# Substitutions in a minibinder against a RimP N-terminal domain protein

A phenylalanine on a loop marks one flank of the binding site on the ribosome maturation factor RimP N-terminal domain-containing protein from Mycoplasmatota. Beside it lie an open strand edge and a helix bearing several acidic side chains. The binder is an 83-residue minibinder. All structures and binding outcomes here are computed predictions, and none is measured experimentally.

Target sequence: MDYKKMLIDHFGNVIISAKLTNSFGNTFEVVVNYTDLNDVEDISRKISDFLDTQEWFNDEYTLEVLSKGEDLEIRFEQIGDFINNDVKVTFSKSFNGNEFIIAKILENLNDEIKFLWNQKGNIRKILIPKSEIKKIEKYIKF

Starting binder: SDEERERYLRRFNELRRRLIAVVQNASDEEFERRVREVMADFPGAKMRVKFDPETGTRAVAVKGPPMSSVIIARRDRARRRRQ

In silico complex, binder last:
């Protein structure tokens, strides 16, 4: 049975994949193209209700609905939206011997970004040229 | 880095494995407690727990940053037939 096609026919292209798996136990795994938890919860309830109408789906299966992961990269034109947020800054070359640092964005300038960097308890305000930055990503502690 | 991403994915799959085991195996009275015990090892994740004894529905919703959400749910079709 093509579970992906079945769900796409009912819910549309928000469905990215669907499969039965035994990796962690009998699980029907669905991946959806939402990032917000409320949207994923809403579509999960609808998927569950739909599966209740399906003879092949029984009480032995656990439903797992996963979102597609967020794009963590922050583009330079988006920096203004992340003032005072902690970010991971990856350098084109090293910076003070670091391939990356975790720092707070303080200010977006034309050719530079001002960060607050806690270097092992030594708190510093630093200006980094945008040309020296390979990428900036949302910082996530997990 | 690729190493940090791999560590994150390994941690996330451990969380999923543990939560699926709780959803499938916990008693009704232990369910929420065992979910909270798992989540204590993952302080960066946000969590919601739902349990409806009338329908037999157990659900855990978790938001981790690279994966926005995981909804893990189990239901009891026999209770639904009684309605």
């Amino acid at each position: 049975m093509d579970y992906k096609k079945m769900l796409i026919d009912h819910f549309g292209n928000v469905i990215i994949s669907a499969k039965l798996t035994n990796s962690f136990g009998n699980t029907f795994e669905v991946v959806v193209n939402y990032t917000d938890l409320n949207d994923v919860e809403d579509i999960s309830r609808k998927i569950s209700d739909f599966l209740d109408t399906q003879e092949w789906f029984n009480d032995e299966y656990t439903l797992e609905v996963l979102s597609k992961g967020e794009d963590l990269e922050i583009r330079f034109e988006q920096i203004g939206d992340f003032i005072n947020n902690d970010v991971k800054v990856t350098f084109s070359k090293s910076f003070n011997g670091n391939e990356f640092i975790i720092a707070k964005i303080l200010e977006n300038l034309n050719d530079e970004i001002k960060f607050l960097w806690n270097q092992k308890g030594n708190i510093r305000k630093i200006l980094i040229p945008k040309s020296e930055i390979k990428k900036i990503e949302k910082y996530i502690k997990f | 880095s690729d190493e940090e991403r791999e560590r994150y994915l390994r941690r996330f799959n451990e969380l999923r494995r543990r939560l699926i085991a709780v959803v499938q195996n916990a008693s009704d009275e232990e369910f929420e407690r065992r979910v909270r015990e798992v989540m204590a090892d993952f302080p960066g994740a946000k969590m919601r727990v739902k349990f409806d004894p009338e329908t037999g529905t157990r659900a855990v919703a978790v938001k981790g940053p690279p994966m926005s959400s995981v909804i893990i749910a189990r239901r009891d079709r026999a209770r639904r037939r009684r309605q």

In the starting model, the binder's third strand pairs with the target strand running from Leu63 to Ser67. Its first helix lies across target Phe24, Glu64 and Leu66, while its third helix approaches target Asp52. Each round modifies the best design so far and is compared with it.

## Round 1: Ile71Val/Ala73Glu

Both positions lie in the binder's third strand. Ile71 rests against target Val40, Glu41 and Ser44, while Ala73 pairs with target Leu63 through its backbone alone. The variant comes out ahead in the prediction, and both substitutions are kept. Val71 preserves the isoleucine's contacts, and Glu73 adds a hydrogen bond to target Ser48. That bond may help fasten the strand to the target helix, although neither change is tested alone.

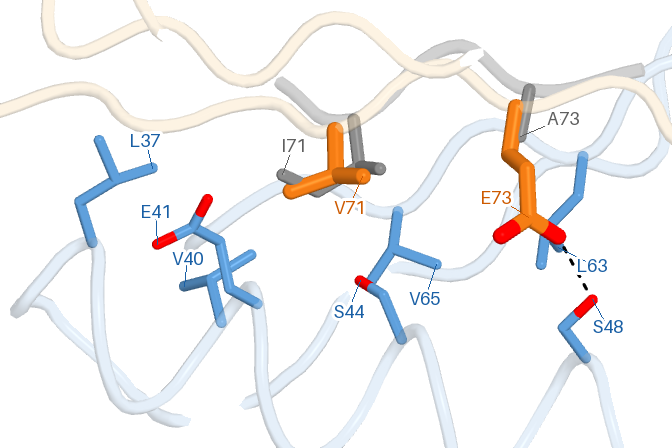
Ile71Val/Ala73Glu near target Val40, Glu41, Ser44 and Ser48, with old side chains gray, new ones orange and target residues blue. These views use one predicted model apiece and draw its polar contacts as dashes; the text goes by what most predictions agree on, which may be fewer bonds.

## Round 2: Arg16Gln/Met67Lys

Arg16, in the first helix, forms salt bridges with target Glu29 and Glu64 and touches Phe24 and Leu66. The loop residue Met67 contacts target Leu72 and Ile140. The pair is predicted to destabilize the complex severely. Gln16 retains only a hydrogen bond to Glu64, and Lys67 turns toward target Glu70 and Ser67. Removing a positive charge from between the glutamates is a plausible cause.

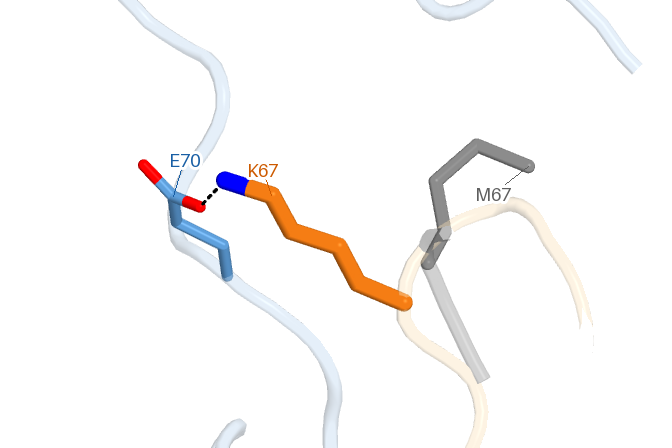
Met67Lys beside target Glu70, with the old binder superposed on the new pose.

## Round 3: Phe42Leu/Val70Arg

Phe42, in a binder loop, touches target Phe142, and Val70, in the third strand, sits against target Glu64 and Leu66. This design falls far behind in the prediction, with no reliable binding arrangement. A long, charged arginine may fit poorly where valine covers a leucine, and the smaller residue at 42 may add to the cost.

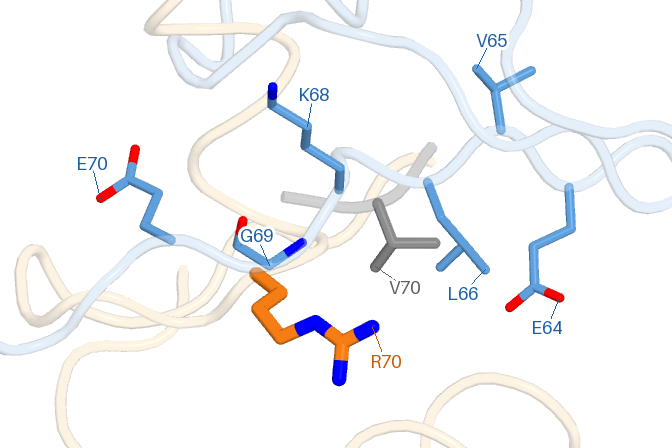
Val70Arg near target Glu64, Val65 and Leu66, with the variant superposed on the earlier pose.

## Round 4: Leu15Ala/Arg80Gln

Leu15, in the first helix, grazes target Phe142, while Arg80, in the third, forms a salt bridge with target Asp52. The prediction puts the variant well behind. The binder adopts another pose, in which neither new residue holds a lasting contact. The lost charge pair may matter, as may weaker support for the binder's own fold.

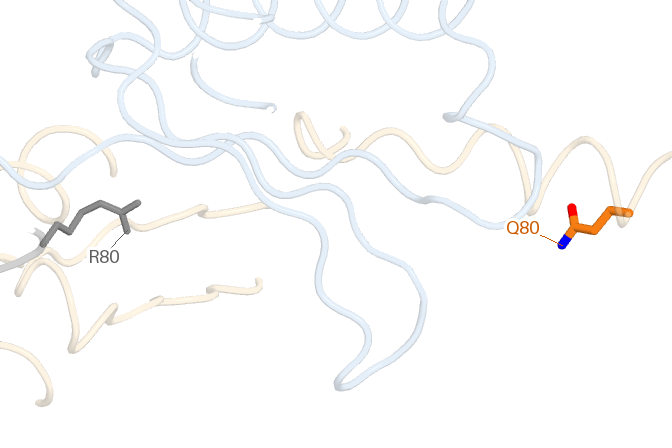
Arg80Gln, with the old binder superposed on the new pose and no target residue close enough to draw.

## Round 5: Lys63Met/Ile72Pro

Lys63, in the second strand, hydrogen-bonds to the backbone of target Thr35 and leans on Leu37. Ile72, in the third, only skims target residues 62 to 64. A large destabilization is predicted, and the binder's placement becomes uncertain. Proline lacks an amide hydrogen and probably distorts the pairing strand, while methionine cannot replace the lysine's hydrogen bond.

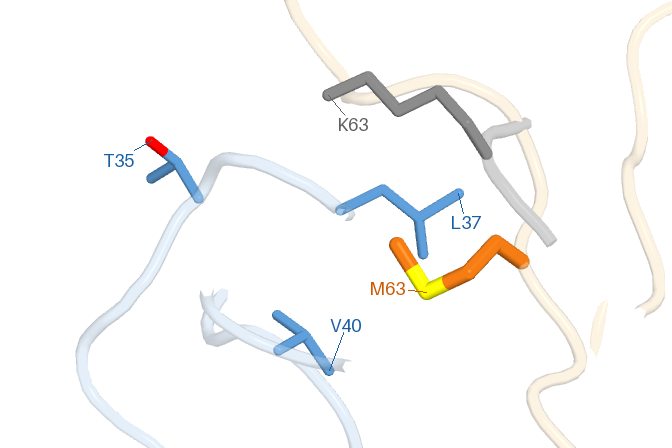
Lys63Met near target Thr35, Leu37 and Val40, with the variant superposed on the earlier pose.

## Round 6: Glu4Leu/Leu15Ala

In the first helix, Glu4 forms a salt bridge with target Lys88, and Leu15 lightly touches target Phe142. The variant comes out far behind, and the model finds no dependable pose. Such peripheral contacts hardly explain so large an effect, which may instead involve the binder's internal packing.

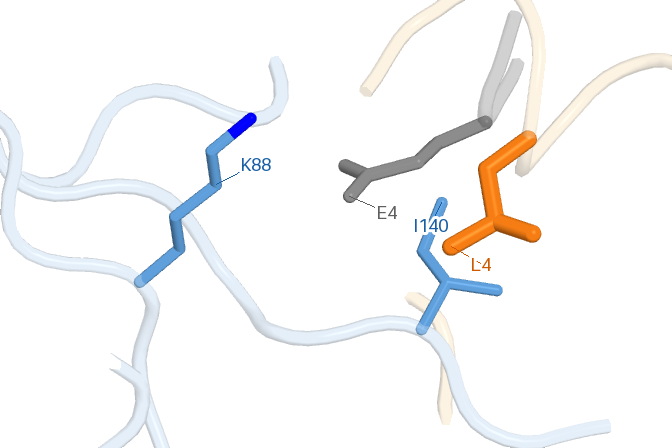
Glu4Leu near target Lys88 and Ile140, with the variant superposed on the earlier pose.

## Round 7: Phe12Ile/Ile20Arg

Phe12 and Ile20, both in the first helix, cover target Leu66 and Phe24, respectively. Together the substitutions are predicted to destabilize the complex and are dropped. Ile12 contacts target Phe142 instead, while Arg20 stays against Phe24 and gains a salt bridge to Glu64. Binder Arg16 leaves Phe24 and Val70 leaves Glu64, so disturbed packing may outweigh the new charge pair.

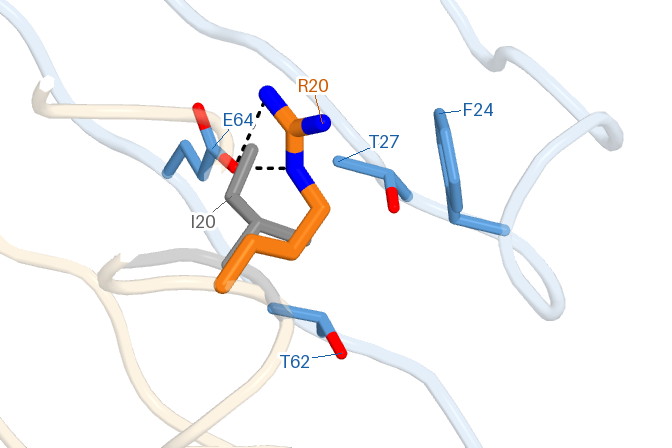
Ile20Arg among target Phe24, Thr27, Thr62 and Glu64.

## Round 8: Val62Ile/Ser69Val

Val62, in the second strand, brushes target Leu37. Ser69, in the third, touches target Leu37 and Val40, pairs with Ser67 and hydrogen-bonds to the Thr35 backbone. The variant comes out about level in the prediction and is not adopted. Ile62 makes no persistent contact, and Val69 loses the Thr35 bond but keeps the pairing and packing. The serine hydroxyl therefore appears dispensable here.

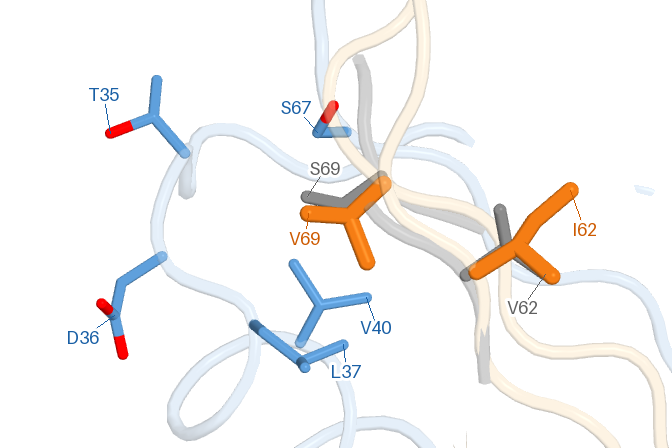
Val62Ile/Ser69Val near target Thr35, Leu37, Val40 and Ser67.

## Round 9: Arg16Leu/Val71Ile

Arg16 bridges target Glu29 and Glu64, and Val71 fits against target Val40, Glu41 and Ser44. The prediction places this pair far behind, without a trustworthy pose. Since the starting design accommodates Ile71, suspicion falls mainly on Leu16, which offers the glutamates no polar partner.

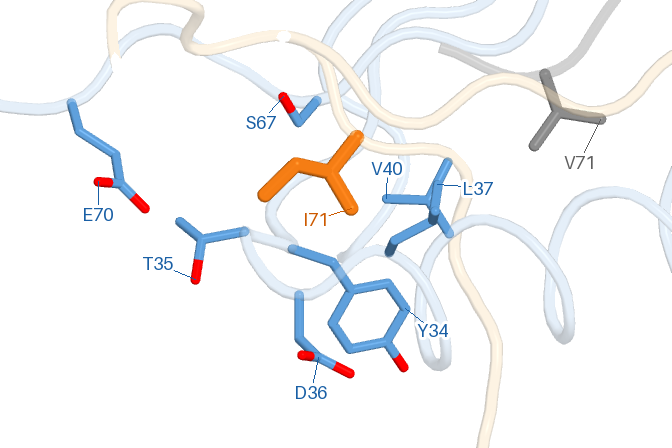
Val71Ile near target Leu37, Val40 and Ser67, with the variant superposed on the earlier pose.

## Round 10: Ala61Arg/Arg75Leu

Ala61, in the second strand, lies against target Leu37 and Glu41. Arg75, in the third, hydrogen-bonds to target Ser48 and forms salt bridges with Asp49 and Asp52. The complex is predicted to be greatly destabilized, and no arrangement is well supported. Arginine may be too bulky for the space at 61, though the accompanying change at 75 prevents a firm assignment.

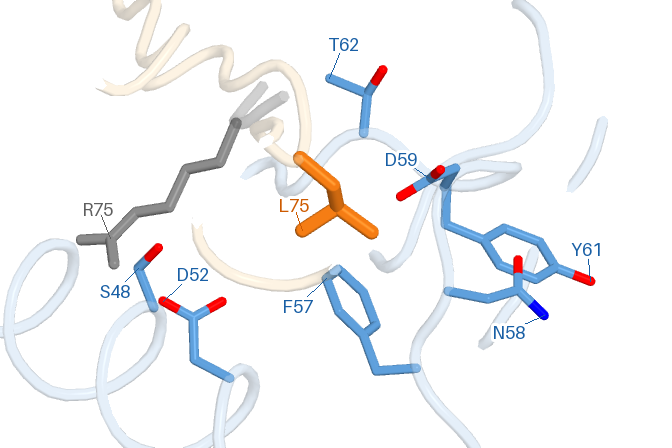
Arg75Leu near target Ser48, Asp52 and Asp59, with the variant superposed on the earlier pose.

## Round 11: Phe42Val/Lys63Leu

Phe42 contacts target Phe142, while Lys63 meets target Leu37 and the Thr35 backbone. This variant comes out behind in the prediction. Val42 no longer holds a target contact, and Leu63 keeps Leu37 but cannot bond to Thr35, which binder Ser69 also releases. Either the lost aromatic contact or the loosened hold on that target loop could be responsible.

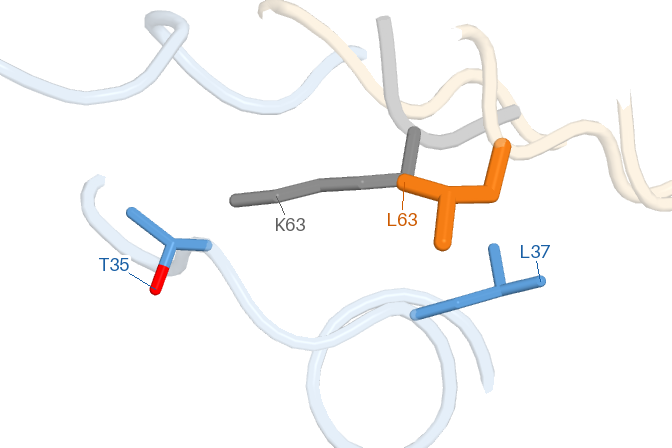
Lys63Leu beside target Thr35 and Leu37.

## Round 12: Gln24Arg/Val62Pro

Gln24, in the first helix, hydrogen-bonds to target Thr62 and the Asn26 backbone, whereas Val62 makes only slight contact with target Leu37. Predicted stability drops sharply, leaving the pose unresolved. Proline probably disrupts the binder's second strand, and arginine may not reproduce the glutamine's bonding geometry.

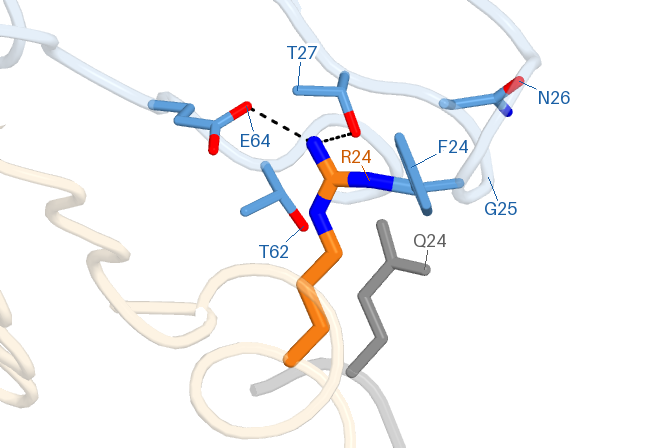
Gln24Arg near target Phe24, Asn26, Thr27 and Thr62.

## Round 13: Phe12Trp/Val70Lys

Phe12 and Val70 both touch target Leu66, and Val70 also meets Glu64. The variant trails by a wide margin in the prediction and has no convincing placement. Enlarging both side chains may crowd the same patch. As in round 3, a long basic residue at 70 accompanies the loss, despite the nearby glutamate.

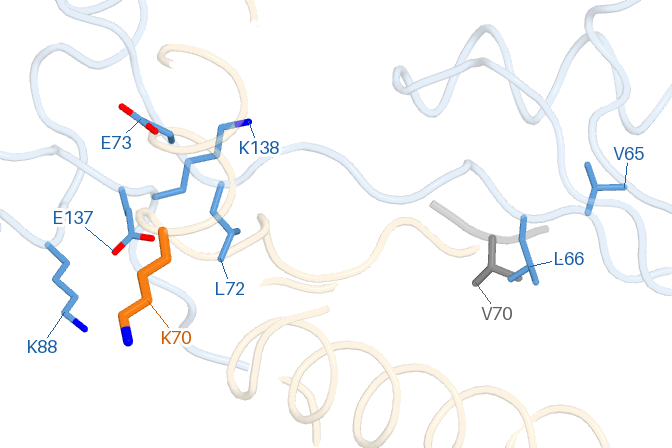
Val70Lys near target Val65, Leu66 and Lys88, with the variant superposed on the earlier pose.

## Round 14: Arg16Lys/Val71Ile

Arg16 spans target Glu29 and Glu64 while touching Phe24 and Leu66, and Val71 faces the target helix at Val40, Glu41 and Ser44. These substitutions are predicted to destabilize the complex strongly. Ile71 reproduces the valine's contacts, but Lys16 keeps only the salt bridge to Glu64. Charge alone seems insufficient, perhaps because reaching both glutamates takes arginine's broad guanidinium group.

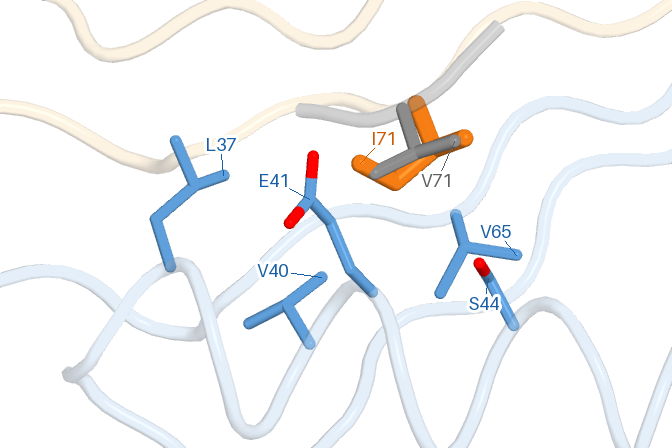
Val71Ile against target Leu37, Val40, Glu41 and Ser44.

## Round 15: Ile20Arg/Arg75Thr

Ile20 rests on target Phe24, and Arg75 engages target Ser48, Asp49 and Asp52. The pair is predicted to stabilize the complex and is carried forward. Arg20 lies against target Thr27 and forms a salt bridge with Glu64, while Thr75 merely brushes Asp59. The new charge pair may help, and the salt bridges from position 75 are evidently not required. The recurrence of Arg20 suggests that Phe12Ile contributes to the setback in round 7.

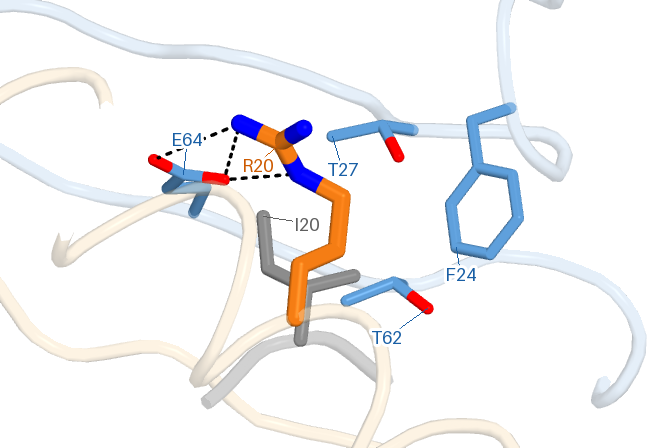
Ile20Arg with target Phe24, Thr27, Thr62 and Glu64.

## Round 16: Arg20Pro/Asn25His

In the first helix, Arg20 contacts target Thr27 and Glu64, while Asn25 has no regular target partner. Predicted stability is essentially unchanged, so the best design so far is retained. Neither new residue engages the target consistently, and binder Arg16 regains Phe24. The contacts do not explain why proline is tolerated in this helix, but the Arg20 salt bridge appears optional.

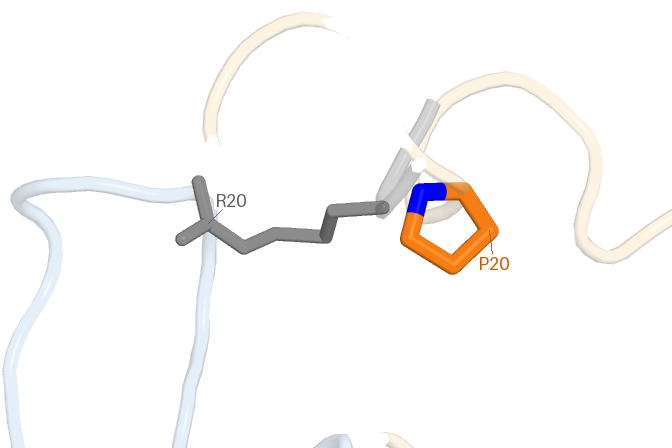
Arg20Pro, with the old binder superposed on the new pose and no target residue close enough to draw.

## Round 17: Leu15Ala/Arg20Asn

Leu15 now rests against target Phe142, and Arg20 meets target Thr27 and Glu64. The prediction puts the variant behind. Asn20 hydrogen-bonds to both of the arginine's partners, but Ala15 loses Phe142, and binder Glu4 parts from target Lys88. Because position 20 tolerates proline, the smaller residue at 15 is the likelier cause, possibly by unsettling the first helix.

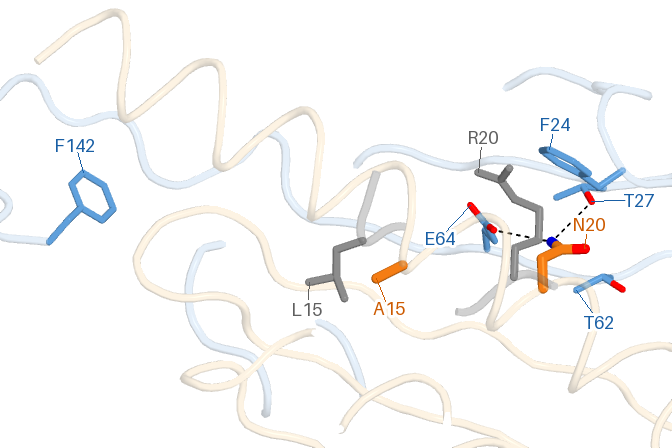
Leu15Ala/Arg20Asn near target Phe24, Thr27, Glu64 and Phe142.

## Round 18: Met67Gly/Thr75Ala

Met67, in the loop before the third strand, touches target Leu72, and Thr75 skims target Asp59. This design comes out ahead in the prediction, and both changes are kept. The Gly67 backbone hydrogen-bonds to target Ser67, while Ala75 stays marginal. Binder Arg81 gains contacts with target Asp52 and the Gln54 backbone, although Phe12 and Leu15 leave target Phe142. Glycine may ease the turn into the pairing strand, but its share of the gain is unknown.

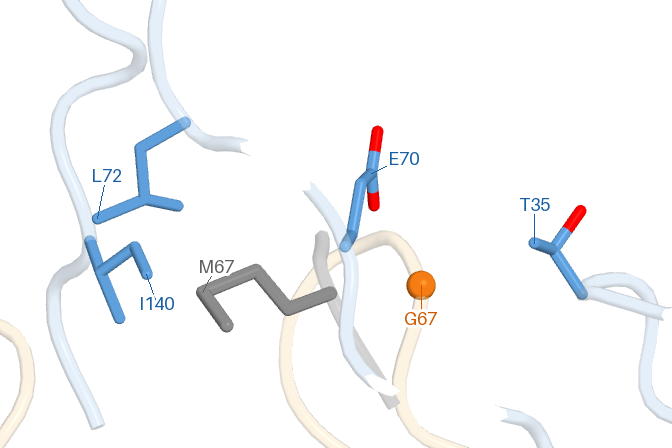
Met67Gly near target Thr35, Glu70, Leu72 and Ile140.

## Round 19: Gln24Ile/Glu73Thr

Gln24 hydrogen-bonds to target Thr62 and the Phe24 backbone, while Glu73 bonds to target Ser48 and pairs with Leu63. The substitutions are predicted to destabilize the complex and are not kept. Ile24 makes only glancing contacts, and Thr73 retains the backbone pairing without reaching Ser48. The loss of side-chain hydrogen bonds at one or both positions is the likely reason.

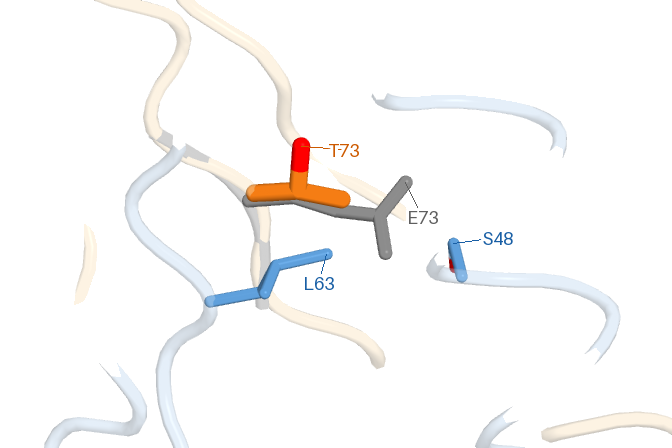
Glu73Thr beside target Ser48 and Leu63.

## The final design

The best design overall comes from round 18 and carries Ile20Arg/Met67Gly/Ile71Val/Ala73Glu/Arg75Ala. It comes out far ahead of the start in the prediction, with a confidently modelled interface.

Final binder: SDEERERYLRRFNELRRRLRAVVQNASDEEFERRVREVMADFPGAKMRVKFDPETGTRAVAVKGPPGSSVVIERADRARRRRQ

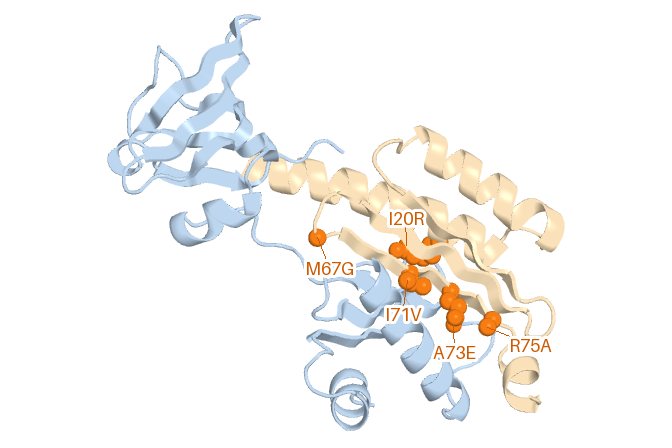
The final complex, with the target pale blue, the binder pale orange and side chains that differ from the start as orange spheres.

## What the predictions favor

The predictions favor an intact edge strand, with binder positions 69, 71 and 73 pairing with target Ser67, Val65 and Leu63. Compact valines suit positions 70 and 71, against target Leu66 and Val40, respectively. Glutamate at 73 reaches target Ser48, and glycine at 67 suits the approach to the strand. Position 69 accepts serine or valine, while 75 can be small.

The clearest side-chain preference is arginine at binder position 16, between target Glu29 and Glu64, with Arg20 as an optional reinforcement. Binder Gln24 supplies hydrogen bonds near target Phe24 and Thr62. In the final model, binder Arg48 and Lys50 meet target Glu41, while Arg77, Arg80 and Arg81 surround target Asp52.

Variants fare poorly in the predictions when they place proline in a strand, put long basic residues at 61 or 70, or replace binder Phe12, Leu15, Arg16, Phe42 or Lys63. Because every substitution is tested with a partner, these preferences remain inferences, firmest where the same result recurs.